# Minibinder swaps against cholesterol 24-hydroxylase

The target was cholesterol 24-hydroxylase from Malacalcyonacea.

Target sequence: MDTTGNNLCFTALSIGLNPDVENRLRKEIDTVIGESEEIKAKDIMSMQYLTQVVKESLRLHPPTPALTRRTDKDTLIGSVMIPGDTPIMVNPYAIQTHPDYWEDPHDFKPERFASVENLHPYAYFPFSLGPRRCIAPQLADLQVKLVIARLLKKFKFKLLPGQTLKLAENISFGPVGTVRCTLAFADQH

Starting binder: MKKYDSPSEILKDIDKIKHIVVQVDINNNFKLAYYVDGELISLPLKAKEALEFVGYIIKEIEQ

Structure prediction before any mutation:
């Protein structure tokens, strides 16, 4: 299954389940894009709240199931001696949702990313990457943000009273992810 | 089942260790799990030390 598609689906679901987040995100999109039909990468990069929303989605739904490294030689990590030639595995979800690092760890709160001073350096690693990163994850991140912005712009047009009721039923009772993803992907791919 | 009195004793079985996993139990306690010859051996791990394991892995990627 495509990790970019999963990230998009979880982010869209999180927005739909959190009306205050959706409302604030729509205000940001309207402010940055206005009536323009074209959405540029520059526009997406200026959307601070959209970035916080995607970061929070990646915290709760990390794209990789395991962070791994093999030791070369006997290595001291913290106070623990690990033998050489030993694979070490860490579950990103376990770190990114741990209550010792995150207040209300299972709540979707994009606002926690408004300030990075409170974030422990190793408590958040959305793509398992350091400062020098592969270009592909940054391009996928831009694509997710672009699709979300286009969906909310178009979805606002579709949120007339009848449309709102249809959407709620599809999310709640059918093959919700499949029907929602089909509608979204038919417009986007 | 083998019993280990200290972490240094686990290192003496170094050839038998297949991998090490940082785990979290149902009470949100971190554990360092050693998989030795099909046996699971768990030692407590402080939350601060769990982040050092994350840092160890990420620093290799940054190089």
């Amino acid at each position: 299954m495509d990790t970019t598609g999963n990230n998009l689906c979880f982010t869209a679901l999180s927005i739909g389940l959190n009306p205050d987040v959706e409302n604030r995100l729509r205000k940001e999109i309207d402010t940055v894009i206005g009536e323009s039909e074209e959405i540029k990468a520059k526009d997406i990069m200026s959307m601070q709240y959209l970035t916080q929303v995607v970061k929070e989605s990646l915290r709760l739904h990390p794209p990789t199931p395991a962070l791994t490294r093999r030791t070369d030689k006997d290595t001291l990590i913290g106070s623990v001696m690990i033998p050489g030639d030993t694979p070490i595995m860490v579950n990103p979800y376990a770190i990114q949702t741990h209550p010792d690092y995150w207040e209300d760890p299972h709540d979707f709160k994009p606002e926690r990313f408004a300030s990075v001073e409170n974030l422990h350096p190793y408590a958040y690693f959305p793509f398992s990457l350091g400062p020098r990163r592969c270009i592909a994850p940054q391009l996928a991140d831009l694509q997710v943000k672009l699709v979300i912005a286009r969906l909310l712009k178009k979805f606002k047009f579709k949120l007339l009273p009848g449309q709102t009721l249809k959407l709620a039923e599809n999310i709640s009772f059918g093959p919700v992810g499949t029907v929602r993803c089909t509608l979204a992907f038919a417009d986007q791919h | 089942m083998k019993k280990y009195d200290s972490p240094s004793e686990i290192l003496k079985d170094i050839d038998k260790i297949k991998h090490i996993v940082v785990q979290v139990d149902i009470n949100n306690n971190f554990k360092l799990a050693y998989y030795v010859d099909g046996e699971l051996i768990s030692l407590p791990l402080k939350a601060k030390e769990a982040l050092e394991f994350v840092g160890y892995i990420i620093k290799e990627i940054e190089q």

All structures and binding outcomes here were computed predictions, not measurements.

## The second helix and neighbouring contacts

The first design swapped binder Asn28 to Ala, Glu49 to Leu and Phe53 to Tyr. The old residues had touched, respectively, target His98 and Pro99, Ser79, and a hydrophobic patch of Ile77, Val80, Ile82 and Ile88. Predicted affinity fell sharply against the start. No reliable complex emerged, so burial of the tyrosine hydroxyl in that patch was only one possible cause.

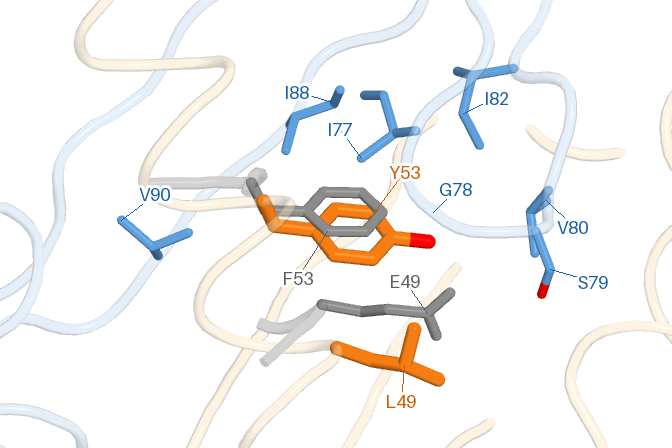
Binder Phe53 to Tyr and Glu49 to Leu, with old side chains gray, new ones orange, and target residues including Ser79, Val80 and Ile82 blue. Only one of the repeated predictions is pictured each time, with dashes for its possible hydrogen bonds; some don't hold up in repeat predictions, and the text doesn't count them.

Again from the start, Ile14 to Phe, His19 to Gln and Glu49 to Asp changed residues touching target Pro83, Pro87 and Ser79, respectively. Predicted affinity rose, and this design became the current lead. Phe14 also reached target Asp74, Met81 and Ile82, while Gln19 stayed on Pro87 and Asp49 kept the Ser79 hydrogen bonds and added Gly78. The ring's broader packing may have contributed, although binder Leu11 lost its contacts.

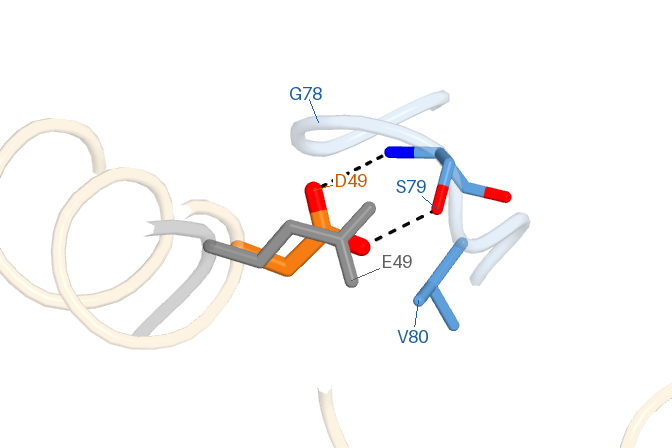
Binder Glu49 to Asp beside target Gly78, Ser79 and Val80.

Phe30 to Tyr was paired with Glu60 to Pro. Phe30 had rested against target Ile95, His98 and Tyr101, and Glu60 had formed a salt bridge with target Arg69. The pair was expected to hurt. Tyr30 lost target Tyr101, and Pro60 made no lasting contact. Proline, lacking a backbone NH, may also have disturbed the helix.

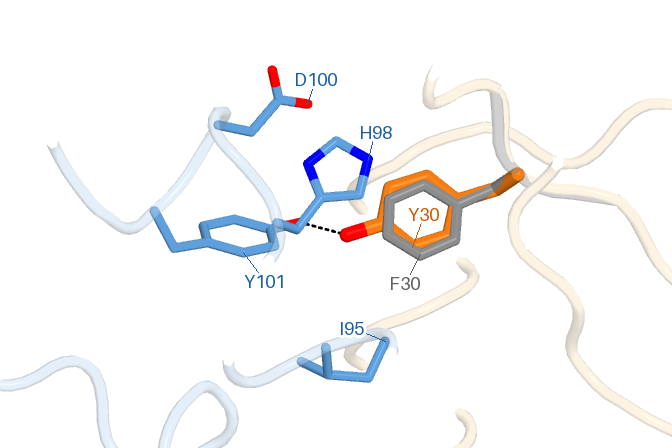
Binder Phe30 to Tyr near target Ile95, His98 and Tyr101.

The next design combined Leu45 to Tyr, at a residue grazing target Val80, with Glu52 to Asp, at one touching target Ile77 and Gly78. Predicted affinity fell. Tyr45 settled against Val80, but Asp52 lost Ile77 and binder Asp49 lost its hydrogen bonds to target Ser79, suggesting a looser hold on that loop.

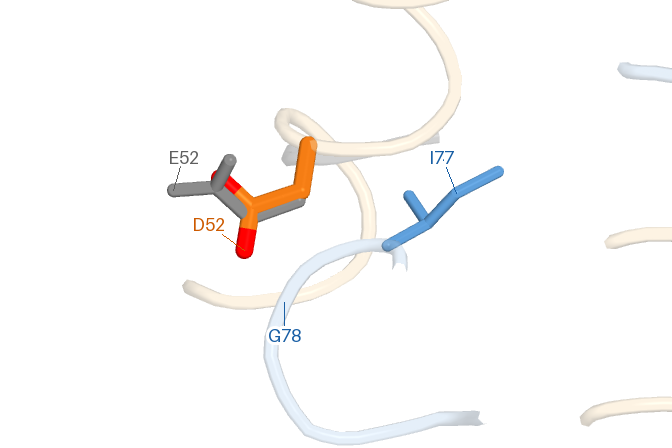
Binder Glu52 to Asp beside target Ile77 and Gly78.

## The surface around target Arg69 and Ile77

Lys31 to Arg came with Tyr56 to Phe. Lys31 had no stable partner, whereas Tyr56 lay against target Arg69, Thr71, Thr75, Ile77 and Ile88. These swaps were expected to help, and both entered the current lead. Arg31 remained unengaged, and Phe56 exchanged target Thr75 for Arg70 while keeping a backbone hydrogen bond to Arg69. A ring without a hydroxyl may have suited this partly nonpolar surface, though neither swap was tested alone.

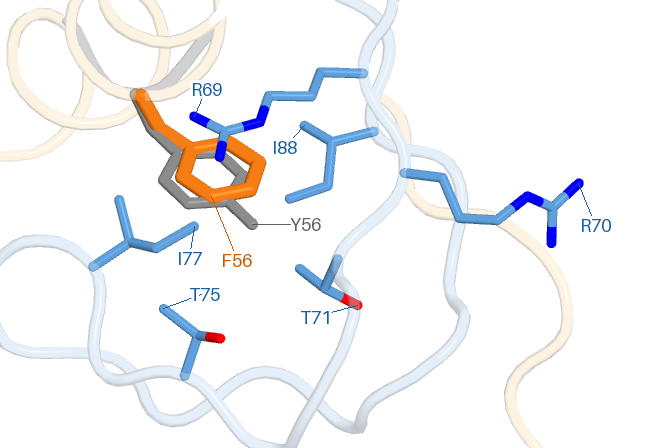
Binder Tyr56 to Phe among target Arg69, Arg70, Thr71 and Ile77.

Val21 to Ala, Phe53 to Trp and Phe56 to Lys altered residues on target Met89, the hydrophobic patch and the Arg69 surface, respectively. A steep fall in predicted affinity followed, and the binder could not be placed reliably. Crowding by tryptophan or repulsion between lysine and target Arg69 were plausible but unconfirmed causes.

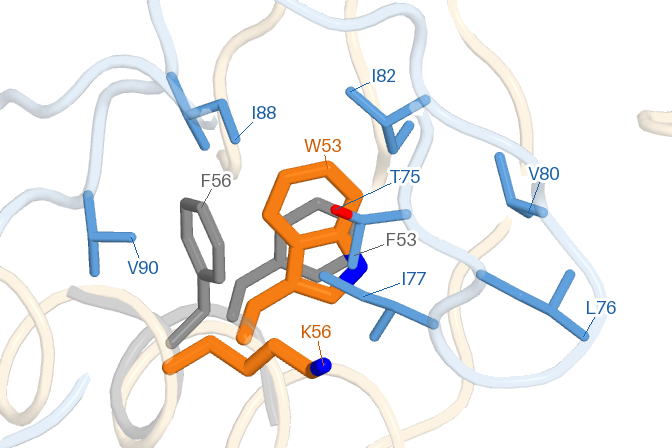
Binder Phe53 to Trp and Phe56 to Lys with target Ile77, Val80, Ile82 and Ile88.

## The paired strand and the region around target Tyr101

Another design swapped Ile20 to Leu, Phe30 to Lys and Leu51 to Val. Ile20 had touched target Ile82 and Thr86, Phe30 target Ile95, His98 and Tyr101, and Leu51 target Tyr101, His120, Tyr122 and Ala123. Predicted affinity declined. Leu20 kept the backbone pairing with target Pro87 and Met89 but lost Thr86. Lys30 hydrogen-bonded to target Thr97 while leaving Ile95 and Tyr101, and Val51 lost Ala123. Reduced nonpolar packing probably outweighed the gains.

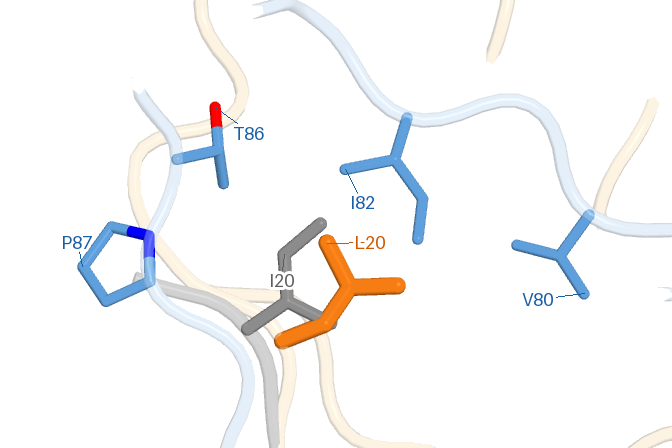
Binder Ile20 to Leu near target Ile82, Thr86 and Pro87.

Ala47 to Trp, Asp49 to Asn and Val54 to Leu followed. Ala47 had met target Asp100 and Tyr101, Asp49 target Gly78 and Ser79, and Val54 target Ile95, Tyr122 and Phe125. The combination was expected to hurt badly. Trp47 added target Ile95, His98 and Ala123, but Asn49 disengaged and Leu54 traded Ile95 for Leu129. The extra bulk may have shifted the helix.

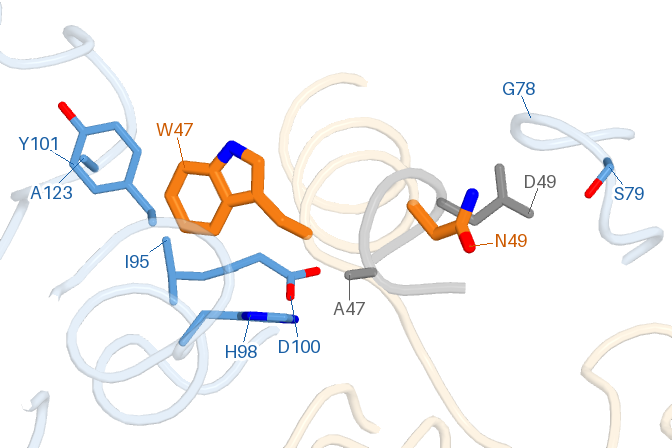
Binder Ala47 to Trp and Asp49 to Asn with target Ser79, Asp100 and Tyr101.

Asn28 to Val and Leu51 to Tyr changed one residue beside target His98 and Pro99 and another spanning target Tyr101, His120, Tyr122 and Ala123. Predicted affinity dropped far below that of the current lead. Val28 preserved the backbone hydrogen bond to His98, but Tyr51 retained only Tyr101, suggesting that the ring did not fit leucine's niche.

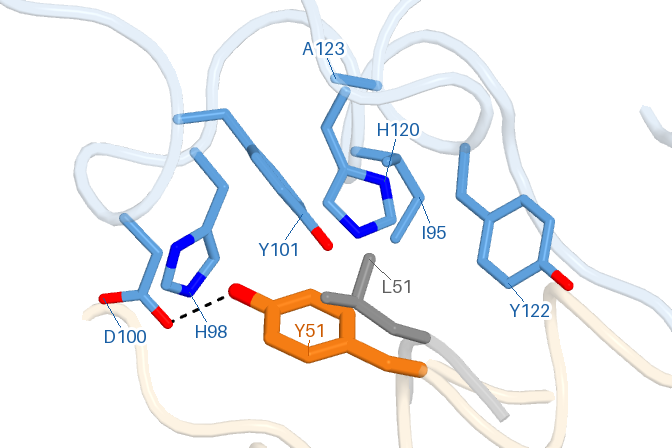
Binder Leu51 to Tyr among target Tyr101, His120, Tyr122 and Ala123.

## The helix face from target Phe125 to Arg69

Ile58 to Leu and Glu62 to Gln replaced a residue on target Phe125 and one just brushing target Arg133. Predicted affinity was essentially unchanged, and the current lead stayed. Leu58 added target Tyr122 and Gln62 had no steady partner, consistent with a conservative swap and a peripheral one.

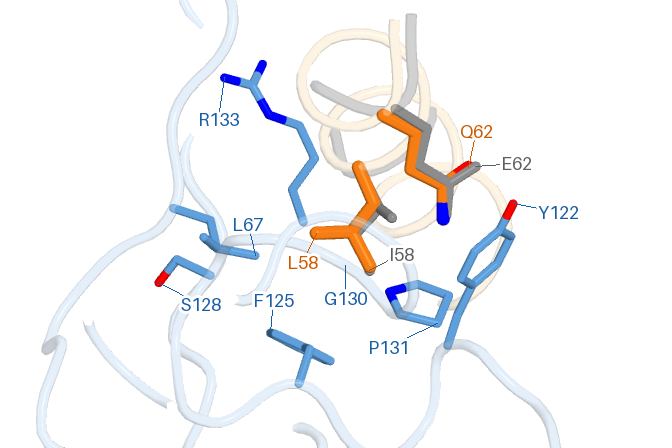
Binder Ile58 to Leu and Glu62 to Gln with target Tyr122, Phe125 and Arg133.

Leu32 to Ile, Val54 to Thr and Phe56 to Leu involved residues on target Val80, the Ile95–Tyr122–Phe125 cluster and the Arg69 surface, respectively. Predicted affinity fell steeply. Ile32 only skimmed the target, Thr54 hydrogen-bonded to the Tyr122 backbone, and Leu56 lost target Ile77, Ile88 and the hydrogen bond to Arg69. Leucine may have been too small to span that surface.

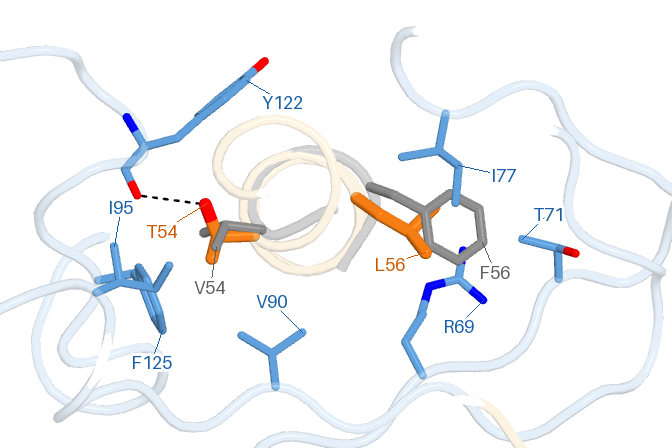
Binder Phe56 to Leu and Val54 to Thr with target Arg69, Ile77, Tyr122 and Phe125.

Phe14 to Ile, Val54 to Ala and Phe56 to Tyr came together. Phe14 had covered target Asp74 and Met81 through Pro83, Val54 the same cluster, and Phe56 the Arg69 surface. This design was expected to hurt greatly. Ile14 kept only target Pro83, Ala54 kept only Phe125, and Tyr56 exchanged Arg70 for Thr75. Several packing losses may have added up.

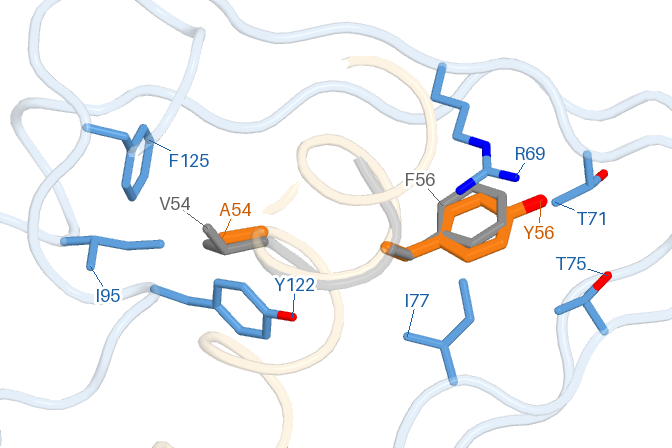
Binder Phe56 to Tyr and Val54 to Ala with target Arg69, Thr75 and Phe125.

Phe56 to Tyr, on the Arg69 surface, was also combined with Ile20 to Ala, at a residue touching target Ile82 and Thr86. Predicted affinity fell. Tyr56 again reached target Thr75, while Ala20 kept its backbone hydrogen bonds but lost both packing partners. Strand pairing probably benefited from a larger hydrophobic side chain, although the tyrosine may have shared the blame.

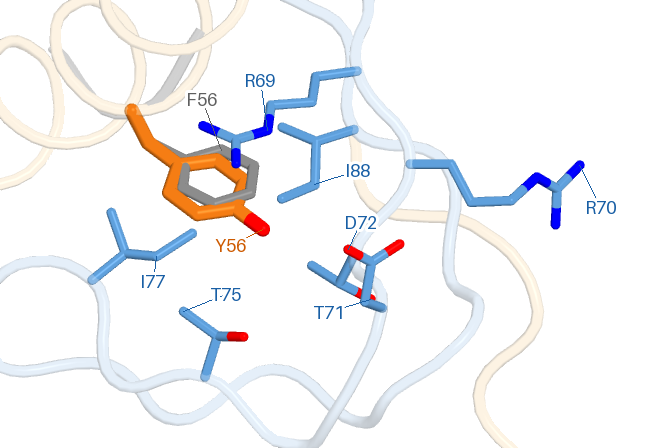
Binder Phe56 to Tyr beside target Arg69, Thr71, Thr75 and Ile77.

Ala47 to Ser, Val54 to Ser and Glu60 to Lys changed residues touching target Asp100 and Tyr101, the Ile95–Tyr122–Phe125 cluster, and Arg69, respectively. Predicted affinity rose, making this the current lead. Ser47 added a hydrogen bond to Asp100, and Lys60 formed a salt bridge with target Asp72 while still lying against Arg69. Ser54 kept Tyr122 and Phe125 but lost Ile95. The new polar pairings may have driven the gain.

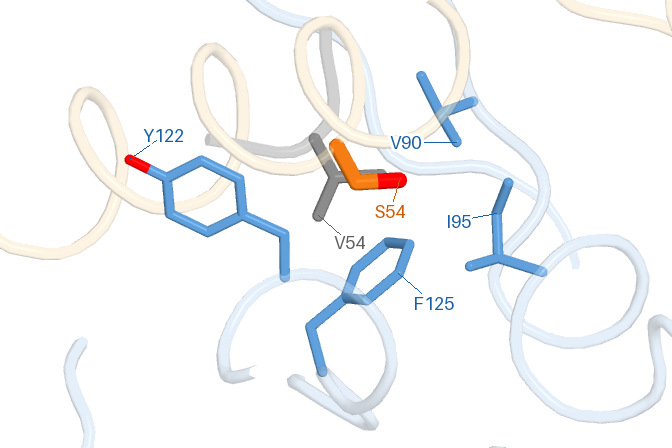
Binder Val54 to Ser near target Ile95, Tyr122 and Phe125.

## Contacts near target Pro99, Tyr122 and Val80

Asn28 to Thr, Glu52 to Tyr and Ile61 to Gln were tried together. Asn28 had touched target His98 and Pro99, Glu52 target Ile77, Gly78 and Tyr122, and Ile61 target Leu67, Arg69 and Phe127. The fall in predicted affinity was large. Thr28 lost Pro99, Tyr52 lost Tyr122, and Gln61 held no stable contact, perhaps because an amide suited that mostly hydrophobic site poorly.

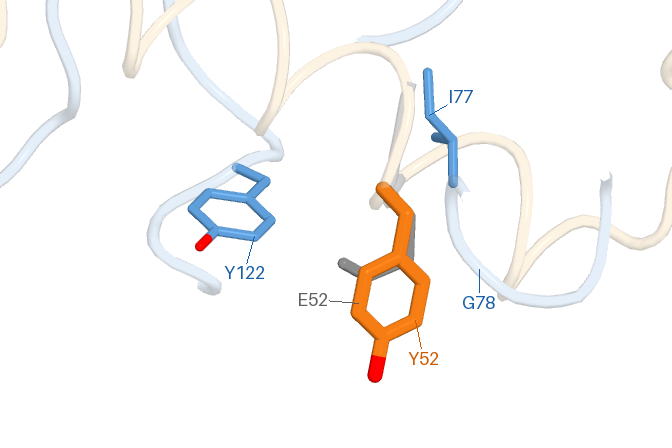
Binder Glu52 to Tyr with target Ile77, Gly78 and Tyr122.

Asn28 to Tyr, beside target His98 and Pro99, accompanied Ser54 to Leu and Ile58 to Thr. Both helix residues had touched target Tyr122 and Phe125, and Ile58 also Phe127. The swaps were expected to hurt severely. Tyr28 kept the old contacts, Leu54 traded Phe125 for target Ile95, and Thr58 retained only Phe125. Poorer coverage of the target's aromatic rings was a likely cause.

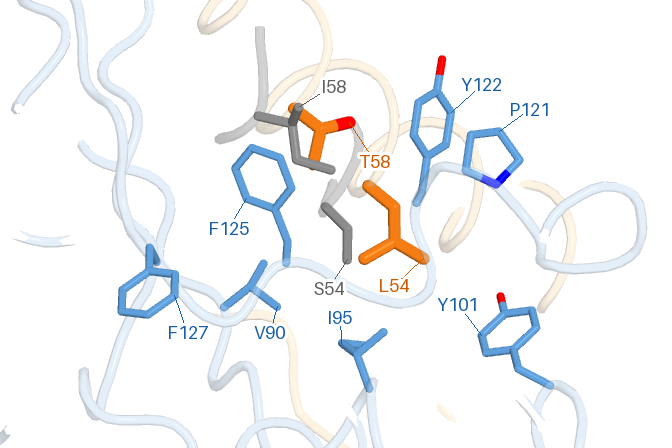
Binder Ile58 to Thr and Ser54 to Leu among target Ile95, Tyr122, Phe125 and Phe127.

Leu32 to His and Gln63 to Asn replaced a residue on target Val80 and one without a lasting partner. Predicted affinity fell sharply. His32 still touched Val80 and Asn63 stayed free, so these contacts did not explain the drop. Burying a polar ring may have been costly.

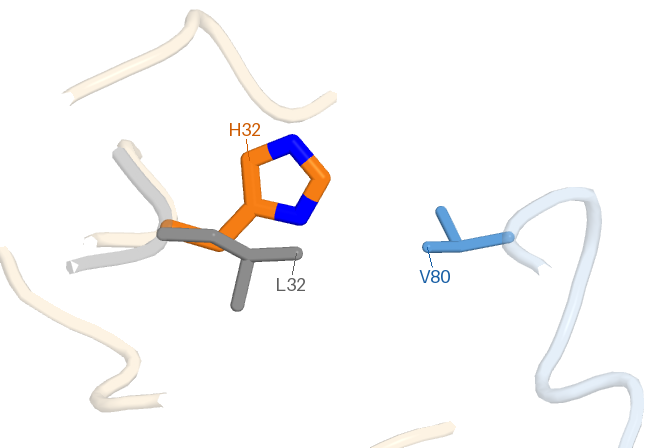
Binder Leu32 to His beside target Val80.

## The whole interface

The best design carried Ile14 to Phe, His19 to Gln, Lys31 to Arg, Ala47 to Ser, Glu49 to Asp, Val54 to Ser, Tyr56 to Phe and Glu60 to Lys. Its predicted affinity was far above that of the start, and its interface was modelled with confidence.

Final binder: MKKYDSPSEILKDFDKIKQIVVQVDINNNFRLAYYVDGELISLPLKSKDALEFSGFIIKKIEQ

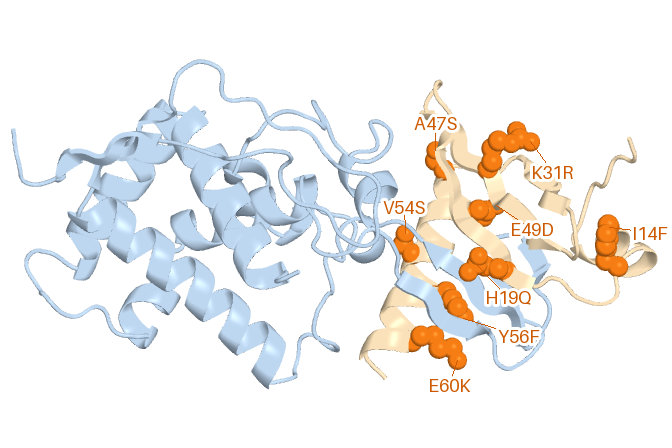
The final complex, with the target pale blue, the binder pale orange and side chains differing from the start as orange spheres.

The predictions favored a binder strand paired with target Pro87 and Met89 through Ile20 and Val22. They also favored nonpolar binder side chains: Phe30 near target Ile95, Leu32 on Val80, Leu51 between Tyr101 and Tyr122, Phe53 and Phe56 around Ile77 and Ile88, and Ile58 (or leucine) and Ile61 toward Phe125 and Phe127. The preferred polar contacts joined binder Ser47, Asp49 and Lys60 to target Asp100, Ser79 and Asp72, respectively, with Asn28 retained beside target His98. Binder position 54 accepted serine or valine.

Disfavored designs put extra bulk at binder positions 47, 51, 53 or 54, polar groups at 30, 32, 58 or 61, a nonaromatic residue at 56, or proline in the second helix. Because swaps always came in groups, these single-position preferences remained inferences.